A glutamate at the end of a helix marks this site on the target, an ATP-binding protein. Beside it lie a patch of valines and the exposed edge of a β-strand. The binder is a nanobody of 122 residues.

Target sequence: MEITIGVQHHPRELTLESDQPADEVVAAVQAAVEGRTSTLDLTDTRGRRVVVPAAALGYVEIGAETKGRVGFGQV

Starting nanobody: QVQLQESGGGLVQAGGSLRLSCAAAGRTFGIRVMGWFRQAPGKEREFVGTMNRNDETTYYADSVKGRFIISRDNAKNTVYLQMNSLKPEDTAVYYCAAFMIIVETNMFKMYWGQGTQVTVSS

The two are predicted to dock like this:
């Protein structure tokens, strides 16, 4: 599943591939925006961590399967 | 699109009270969370408090618990921040935020107001 994160005042989106269930990602986003956590902290399928302060979030798109990709599942 | 307009900022003495308002306009039906963040000079923007639009559950930063109270009007398009027992360290620009779900794209989007200055003198 591809996750796209827009950060305020940054020209480029952050993208990552996640094996987490979508509902776990939604819960993490909601906790961050509600202030239960100070950051949105996600780990991709390669073990890289993406850490975004909640106050800097612009948007989070929780991905559909990307059409037109061949050999997806890579980072 | 959602537009947020804050009001109620100003100068107040320590120990005093102030009430901020944030009015949401536009396509407000998808707003899930509304709340307040603040940014003091030379510091990062920090969480103050939020309210869930569905069940009215609130969360507050530890630094403001017991002193600040979030409420809303009956129309659910205006959220308030009642700030009591104000301290000089509460001095900041206060920003309203709205968190929205755009179901068609599985997108969560934050909207921010322009900010209102609160200054607490000792």
């Amino acid at each position: 599943m591809e996750i796209t994160i827009g950060v305020q005042h940054h020209p480029r989106e952050l993208t990552l591939e996640s094996d987490q269930p979508a509902d776990e990602v939604v819960a993490a986003v909601q906790a961050a925006v509600e202030g239960r956590t100070s950051t949105l902290d996600l780990t991709d399928t390669r073990g890289r961590r993406v850490v975004v302060p909640a106050a800097a979030l612009g948007y989070v798109e929780i991905g559909a399967e990307t059409k037109g990709r061949v050999g997806f599942g890579q980072v | 699109q959602v537009q947020l307009q804050e009001s109620g900022g100003g100068l107040v003495q320590a120990g005093g009270s102030l009430r901020l308002s944030c009015a949401a306009a536009g396509r407000t039906f998808g707003i899930r969370v509304m709340g307040w963040f603040r940014q003091a000079p030379g510091k990062e923007r920090e969480f103050v408090g939020t309210m869930n639009r569905n069940d009215e559950t609130t969360y507050y930063a530890d630094s403001v618990k017991g002193r600040f109270i979030i409420s809303r009007d009956n129309a659910k398009n205006t959220v308030y921040l009642q700030m009591n027992s104000l301290k000089p360290e509460d001095t900041a620009v206060y920003y309203c935020a709205a968190f929205m779900i755009i179901v068609e794209t599985n997108m969560f989007k934050m909207y921010w107001g322009q900010g209102t200055q609160v200054t607490v003198s000792s």

All structures and binding outcomes here are computed predictions, and none comes from an experiment. Numbering runs sequentially along each chain, without an antibody scheme.

At the start, the binder's CDR2 loop meets that glutamate, target Glu34, while CDR3 pairs with the strand and covers the valines. Each round mutates the best binder so far, called the reference. Residues belong to the binder unless marked as the target's.

What happens with p.Thr50Ile and p.Thr105Val? Thr50 rests against target Glu34 and hydrogen-bonds to its backbone, while Thr105 only grazes target Glu61 and Ile62. Predicted binding is reduced, and no reliable complex emerges. Losing the Thr50 hydroxyl may matter, although the two mutations cannot be separated.

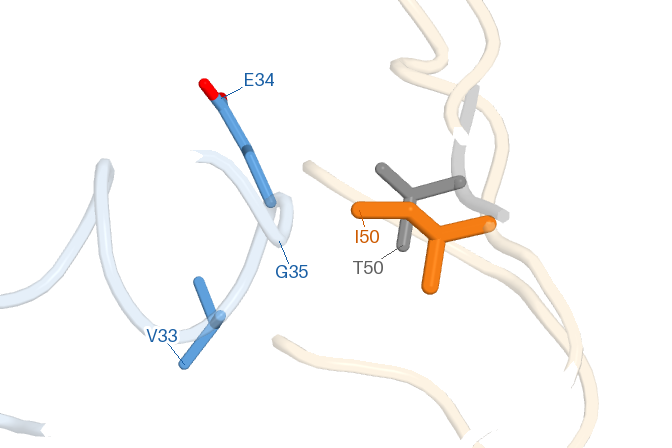
The p.Thr50Ile mutation, with the old side chain gray, the new one orange and target Val33, Glu34 and Gly35 blue. Only one of the repeated predictions is pictured each time, with dashes for its possible hydrogen bonds; the text counts only contacts that most of the models share.

How does p.Thr105Arg fare alone? It replaces the threonine that brushes target Glu61 and Ile62. The variant is predicted to bind more tightly and becomes the reference. Arg105 forms a salt bridge with target Glu61, the likely source of the gain. Elsewhere, Arg45 gains a hydrogen bond to target Gln8, and Asn52 loses its bond to target Glu34.

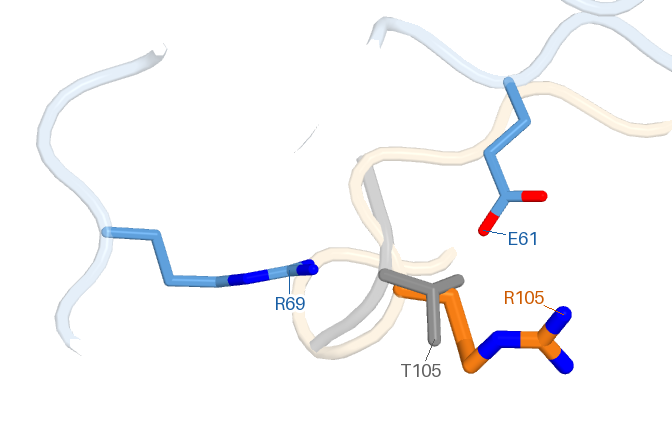
The p.Thr105Arg mutation with target Glu61 and Arg69.

What does the charge reversal p.Lys109Glu do? Lys109 lies against target Tyr59. This design scores below the reference. Glu109 hardly reaches target Gly58 and Tyr59, suggesting that lysine's longer hydrocarbon stem covers the ring better here.

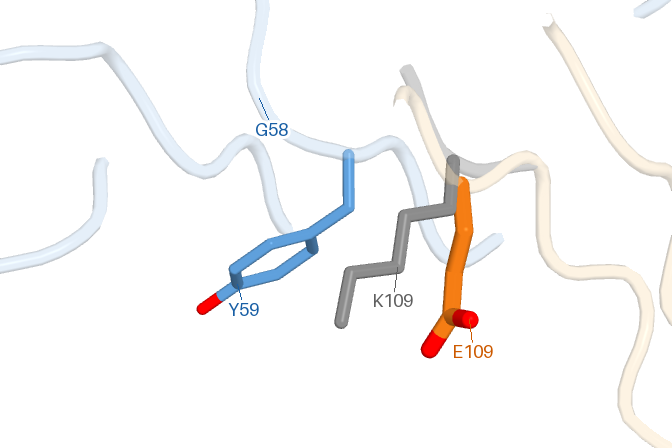
The p.Lys109Glu mutation with target Gly58 and Tyr59.

What follows from p.Glu104Ala, p.Phe108Asp and p.Met110Phe together? Glu104 has no lasting contact. Phe108 covers target Val26, Val29, Val60 and Ile62, Met110 touches target Val33, Leu57 and Gly58, and both pair with the strand's backbone. Predicted binding is far weaker, with no dependable placement. Burying aspartate among hydrophobic residues is a plausible cause, though the round does not isolate it.

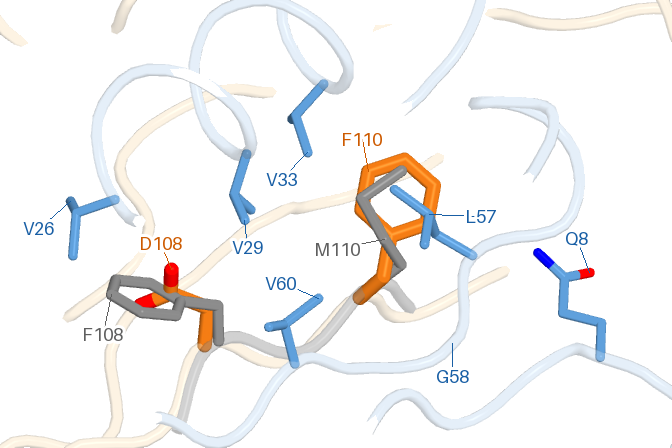
Mutations p.Phe108Asp and p.Met110Phe with target Val26, Val29, Val33 and Leu57.

How do p.Asn106Asp and p.Met107Trp affect the interface? Asn106 shares a backbone hydrogen bond with target Ile62, and Met107 lies across target Tyr59 and Glu61. The result is a much poorer predicted binder whose position is uncertain. A new negative charge near target Glu61, or tryptophan's bulk, could disturb the strand pairing.

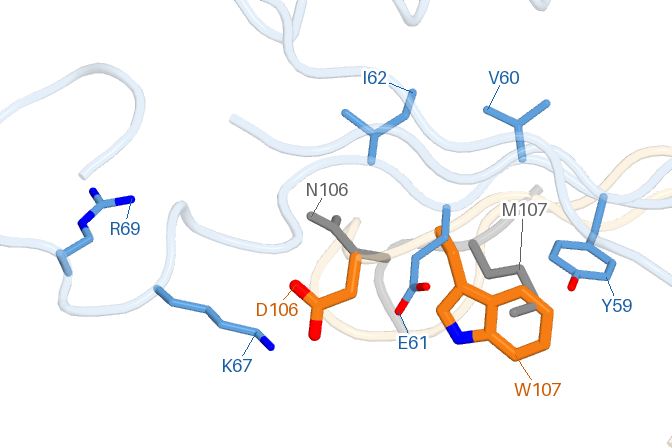
Mutations p.Asn106Asp and p.Met107Trp with target Tyr59, Glu61 and Ile62.

What comes of combining p.Phe99Ile, p.Arg105Glu and p.Lys109His? Phe99 touches target Val29 and Val33, Arg105 pairs with target Glu61, and Lys109 leans on target Tyr59. Predicted binding is reduced, and the contacts cannot be read reliably. Turning the salt bridge into a meeting of like charges probably contributes.

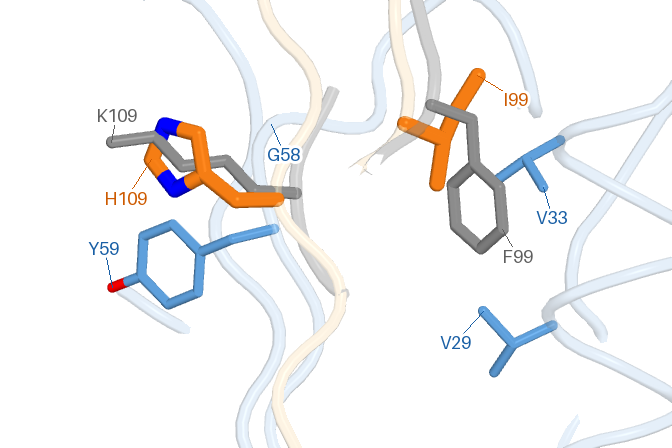
Mutations p.Lys109His and p.Phe99Ile with target Val29, Val33 and Tyr59.

What about p.Thr50Arg, p.Tyr59Trp and p.Phe99Ile? Thr50 holds target Glu34, the binder's Tyr59 meets target Glu34 and Arg36, and Phe99 sits on the helix valines. The variant scores far below the reference, without a settled binding geometry. Larger CDR2 side chains may crowd the helix end, but any of these mutations could be responsible.

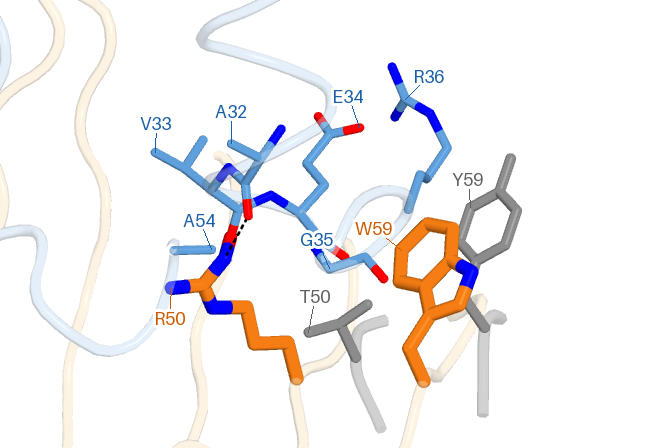
Mutations p.Thr50Arg and p.Tyr59Trp with target Glu34, Gly35 and Arg36.

Where do p.Glu104Arg and p.Asn106Gly lead? Glu104 lacks a steady partner, and Asn106 bonds through its backbone to target Ile62. Predicted binding is weaker. Arg104 also finds no partner and Gly106 keeps the backbone bond, while Arg45 loses its hydrogen bond to target Gln8. The local contacts explain little, though glycine may loosen the loop.

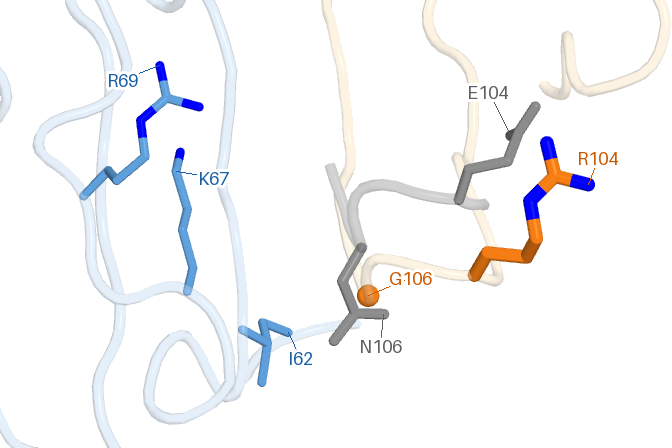
Mutations p.Asn106Gly and p.Glu104Arg with target Ile62, Lys67 and Arg69.

What does p.Thr50His do by itself? The threonine hydrogen-bonds to the backbone of target Glu34. Predicted binding is greatly reduced, and no trustworthy complex results. Histidine can also form hydrogen bonds, so size and geometry seem to matter beyond polarity.

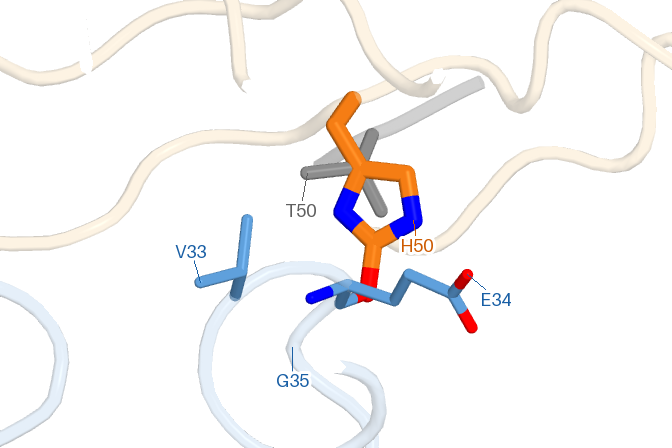
The p.Thr50His mutation with target Val33, Glu34 and Gly35.

And how does p.Thr50Tyr compare? The same threonine beside target Glu34 gives way to a ring bearing a hydroxyl. This variant is predicted to bind far more weakly and cannot be placed with confidence. Every replacement tried here is larger than threonine, which suggests a tight space.

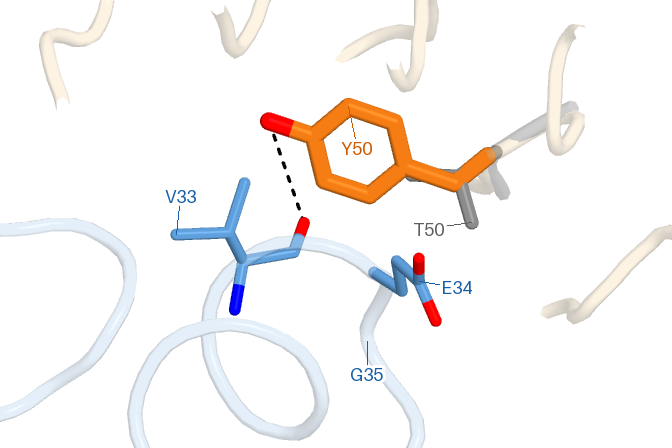
The p.Thr50Tyr mutation with target Val33, Glu34 and Gly35.

What if aromatic rings are exchanged through p.Tyr59His and p.Phe108Trp? Binder Tyr59 touches target Glu34 and Arg36, and Phe108 spans helix and strand. Predicted binding is essentially unchanged, so the reference stays. His59 retains only target Arg36. Trp108 keeps its backbone bond but shifts onto target Val29, Gln30 and Val33. Asn52 regains its bond to target Glu34, while Phe47, Phe99 and Met110 lose some helix contact, so gains and losses may cancel.

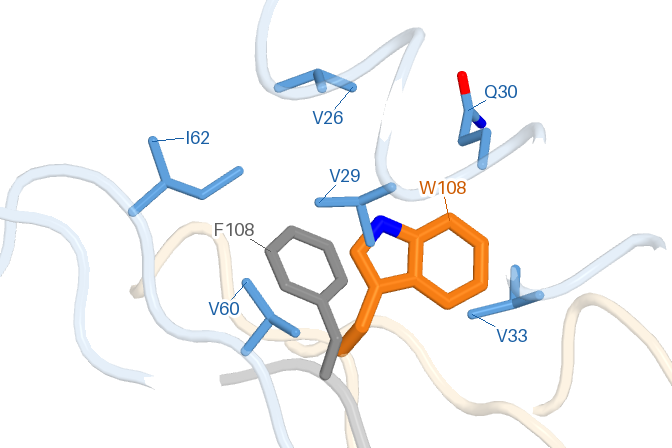
The p.Phe108Trp mutation with target Val29, Gln30, Val33 and Val60.

How does the design respond to p.Arg32Phe and p.Phe99Leu? Arg32 in CDR1 has no persistent contact, and Phe99 meets target Val29 and Val33. It becomes a much poorer predicted binder. With no reliable structure, the contacts cannot explain the loss or assign it to either mutation.

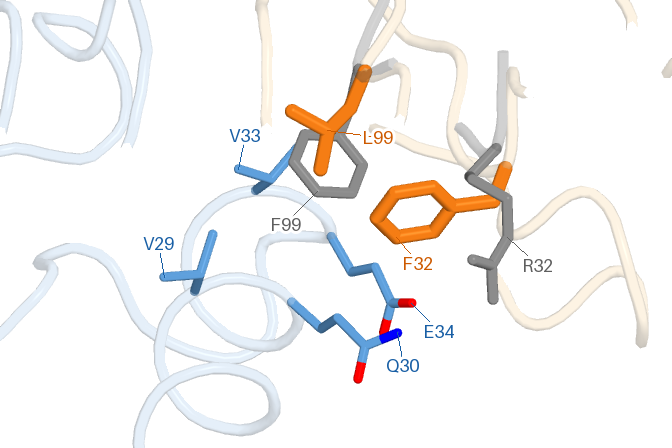
Mutations p.Phe99Leu and p.Arg32Phe with target Val29, Gln30 and Val33.

What results from p.Phe99Leu, p.Phe108Leu and p.Lys109Glu? Both phenylalanines cover the valine patch, and Lys109 rests on target Tyr59. Predicted binding is improved, and all three mutations enter the reference. Leu99 touches target Gln30 and Val33, while Leu108 touches target Val26, Val29 and Val60 and keeps its backbone bond. Glu109 only skims the strand. Binder Val33 gains contact with target Gln30 and Val33, and Phe37 with target Ala54, though Arg45 loses its bond to target Gln8. Since p.Lys109Glu alone scores lower, the smaller leucines probably help by letting the surfaces settle closer.

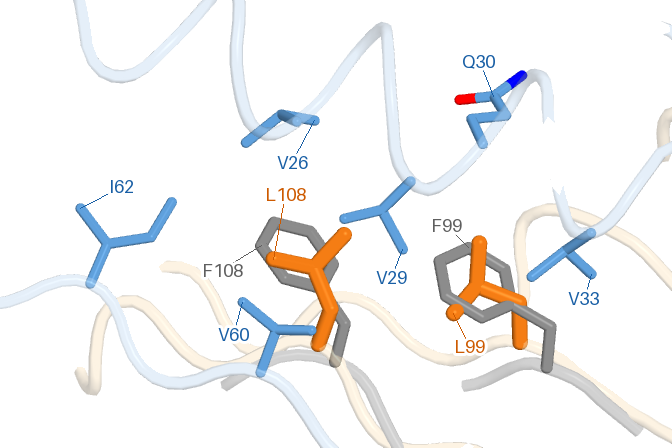
Mutations p.Phe108Leu and p.Phe99Leu with target Val26, Val29, Gln30 and Val33.

What happens when p.Leu99Thr and p.Leu108Thr follow? Leu99 meets target Gln30 and Val33, and Leu108 meets target Val26, Val29 and Val60. The design scores far below the reference and has no convincing placement. Threonine is probably too short and polar for at least one of these positions.

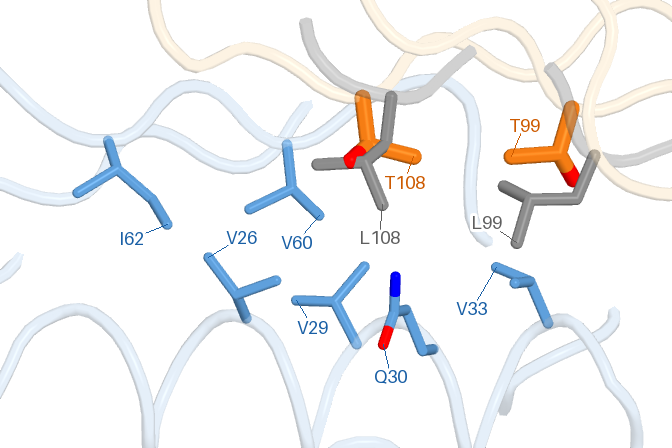
Mutations p.Leu108Thr and p.Leu99Thr with target Val26, Val29, Val33 and Val60.

What is the effect of p.Asn106Leu? In this reference, Asn106 both touches target Ile62 and bonds to its backbone. Predicted binding stays about the same, and the mutation is not kept. Leu106 preserves both interactions, and Arg45 recovers its bond to target Gln8. A contact made largely through the backbone may explain the tolerance.

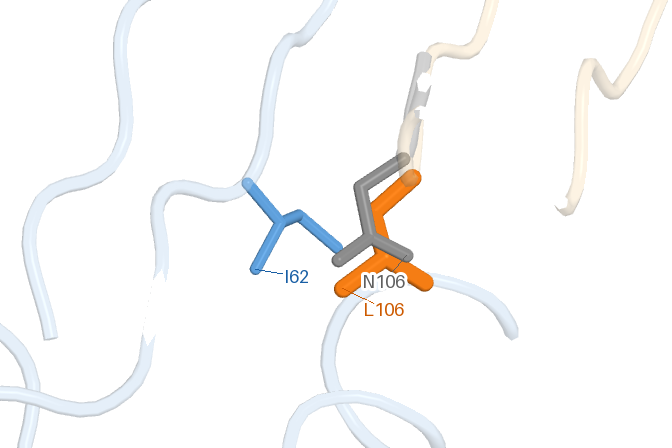
The p.Asn106Leu mutation with target Ile62.

How do p.Tyr59Asn, p.Asn106Tyr and p.Met110Glu fare together? Binder Tyr59 lies against target Glu34 and Arg36, Asn106 against target Ile62, and Met110 against target Val33, Leu57 and Gly58. Predicted binding is much weaker, leaving the complex uncertain. A charge in methionine's hydrophobic niche is one likely cost, but the other mutations may add to it.

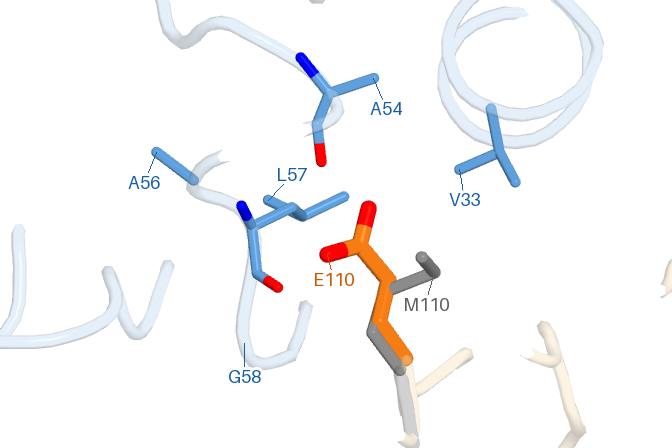
The p.Met110Glu mutation, laid onto the earlier design's pose, with target Val33, Leu57 and Gly58.

What do p.Ile101Phe and p.Met107Leu bring? Ile101 just brushes target Val26 and Gln30, and Met107 covers target Tyr59 and Glu61. Predicted binding is stronger, and both mutations join the reference. Phe101 rests on target Val26, while Leu107 keeps methionine's partners. Arg45 bonds to the backbone of target Ala55 and the Arg105 salt bridge is seen again, though Leu108 loses its packing against target Val60. Fuller coverage of the valine patch may help, but neither mutation is tested alone.

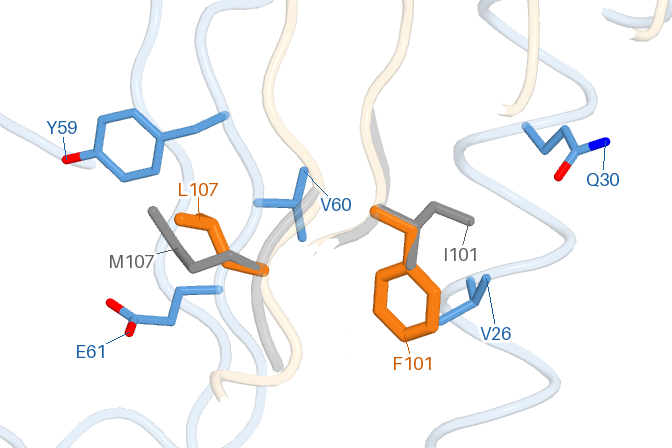
Mutations p.Met107Leu and p.Ile101Phe with target Val26, Tyr59 and Glu61.

What changes with p.Asn52Arg and p.Met110Leu? Asn52 here hydrogen-bonds to target Glu34, and Met110 touches target Val33, Leu57 and Gly58. Predicted binding is about level, and the reference stands. Arg52 forms a salt bridge with target Glu34 but sits near the positive target Arg36. Leu110 keeps the backbone bond and most of the packing. Thr50 and Arg45 lose their bonds to the target backbone, and binder Val33 parts from target Val33. These costs may offset the new bridge.

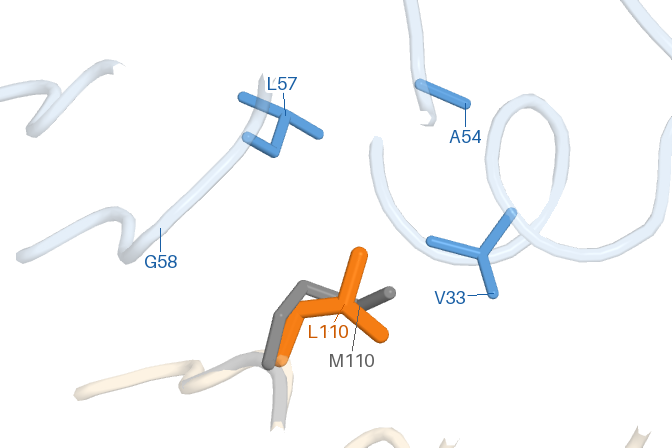
The p.Met110Leu mutation with target Val33, Leu57 and Gly58.

The best design overall carries p.Phe99Leu, p.Ile101Phe, p.Thr105Arg, p.Met107Leu, p.Phe108Leu and p.Lys109Glu. It is a far better predicted binder than the starting nanobody, and its interface is modelled with confidence.

Final sequence: QVQLQESGGGLVQAGGSLRLSCAAAGRTFGIRVMGWFRQAPGKEREFVGTMNRNDETTYYADSVKGRFIISRDNAKNTVYLQMNSLKPEDTAVYYCAALMFIVERNLLEMYWGQGTQVTVSS

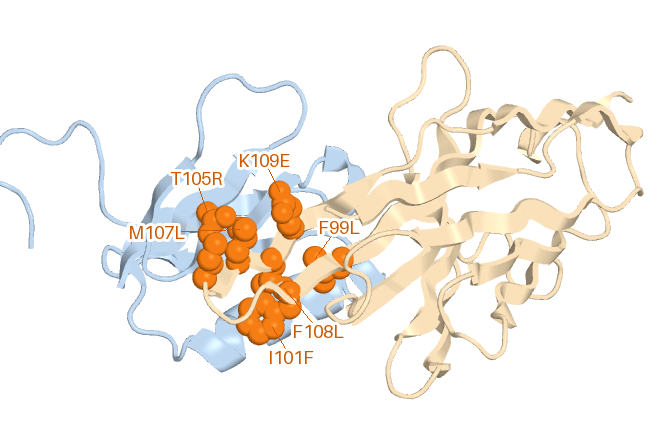
The whole final complex, with the target pale blue, the binder pale orange and side chains that differ from the start as orange spheres.

Against this target, the predictions favor a CDR3 that pairs with the exposed strand, using the backbone at positions 106, 108 and 110 to meet target Ile62, Val60 and Gly58. They favor hydrophobic side chains over the valine patch: leucines at 99 and 108, phenylalanine at 101, and methionine or perhaps leucine at 110. Along the strand, Leu107 covers target Tyr59, and Arg105 supplies a positive partner for target Glu61. At the helix end, the preference is for small, hydrogen-bonding Thr50 beside target Glu34, supported by the binder's Asn52 and Tyr59.

The predictions argue most directly against bulk at position 50. Combined mutations also caution against polar or charged side chains at 99, 108 and 110, and against negative charge near target Glu61.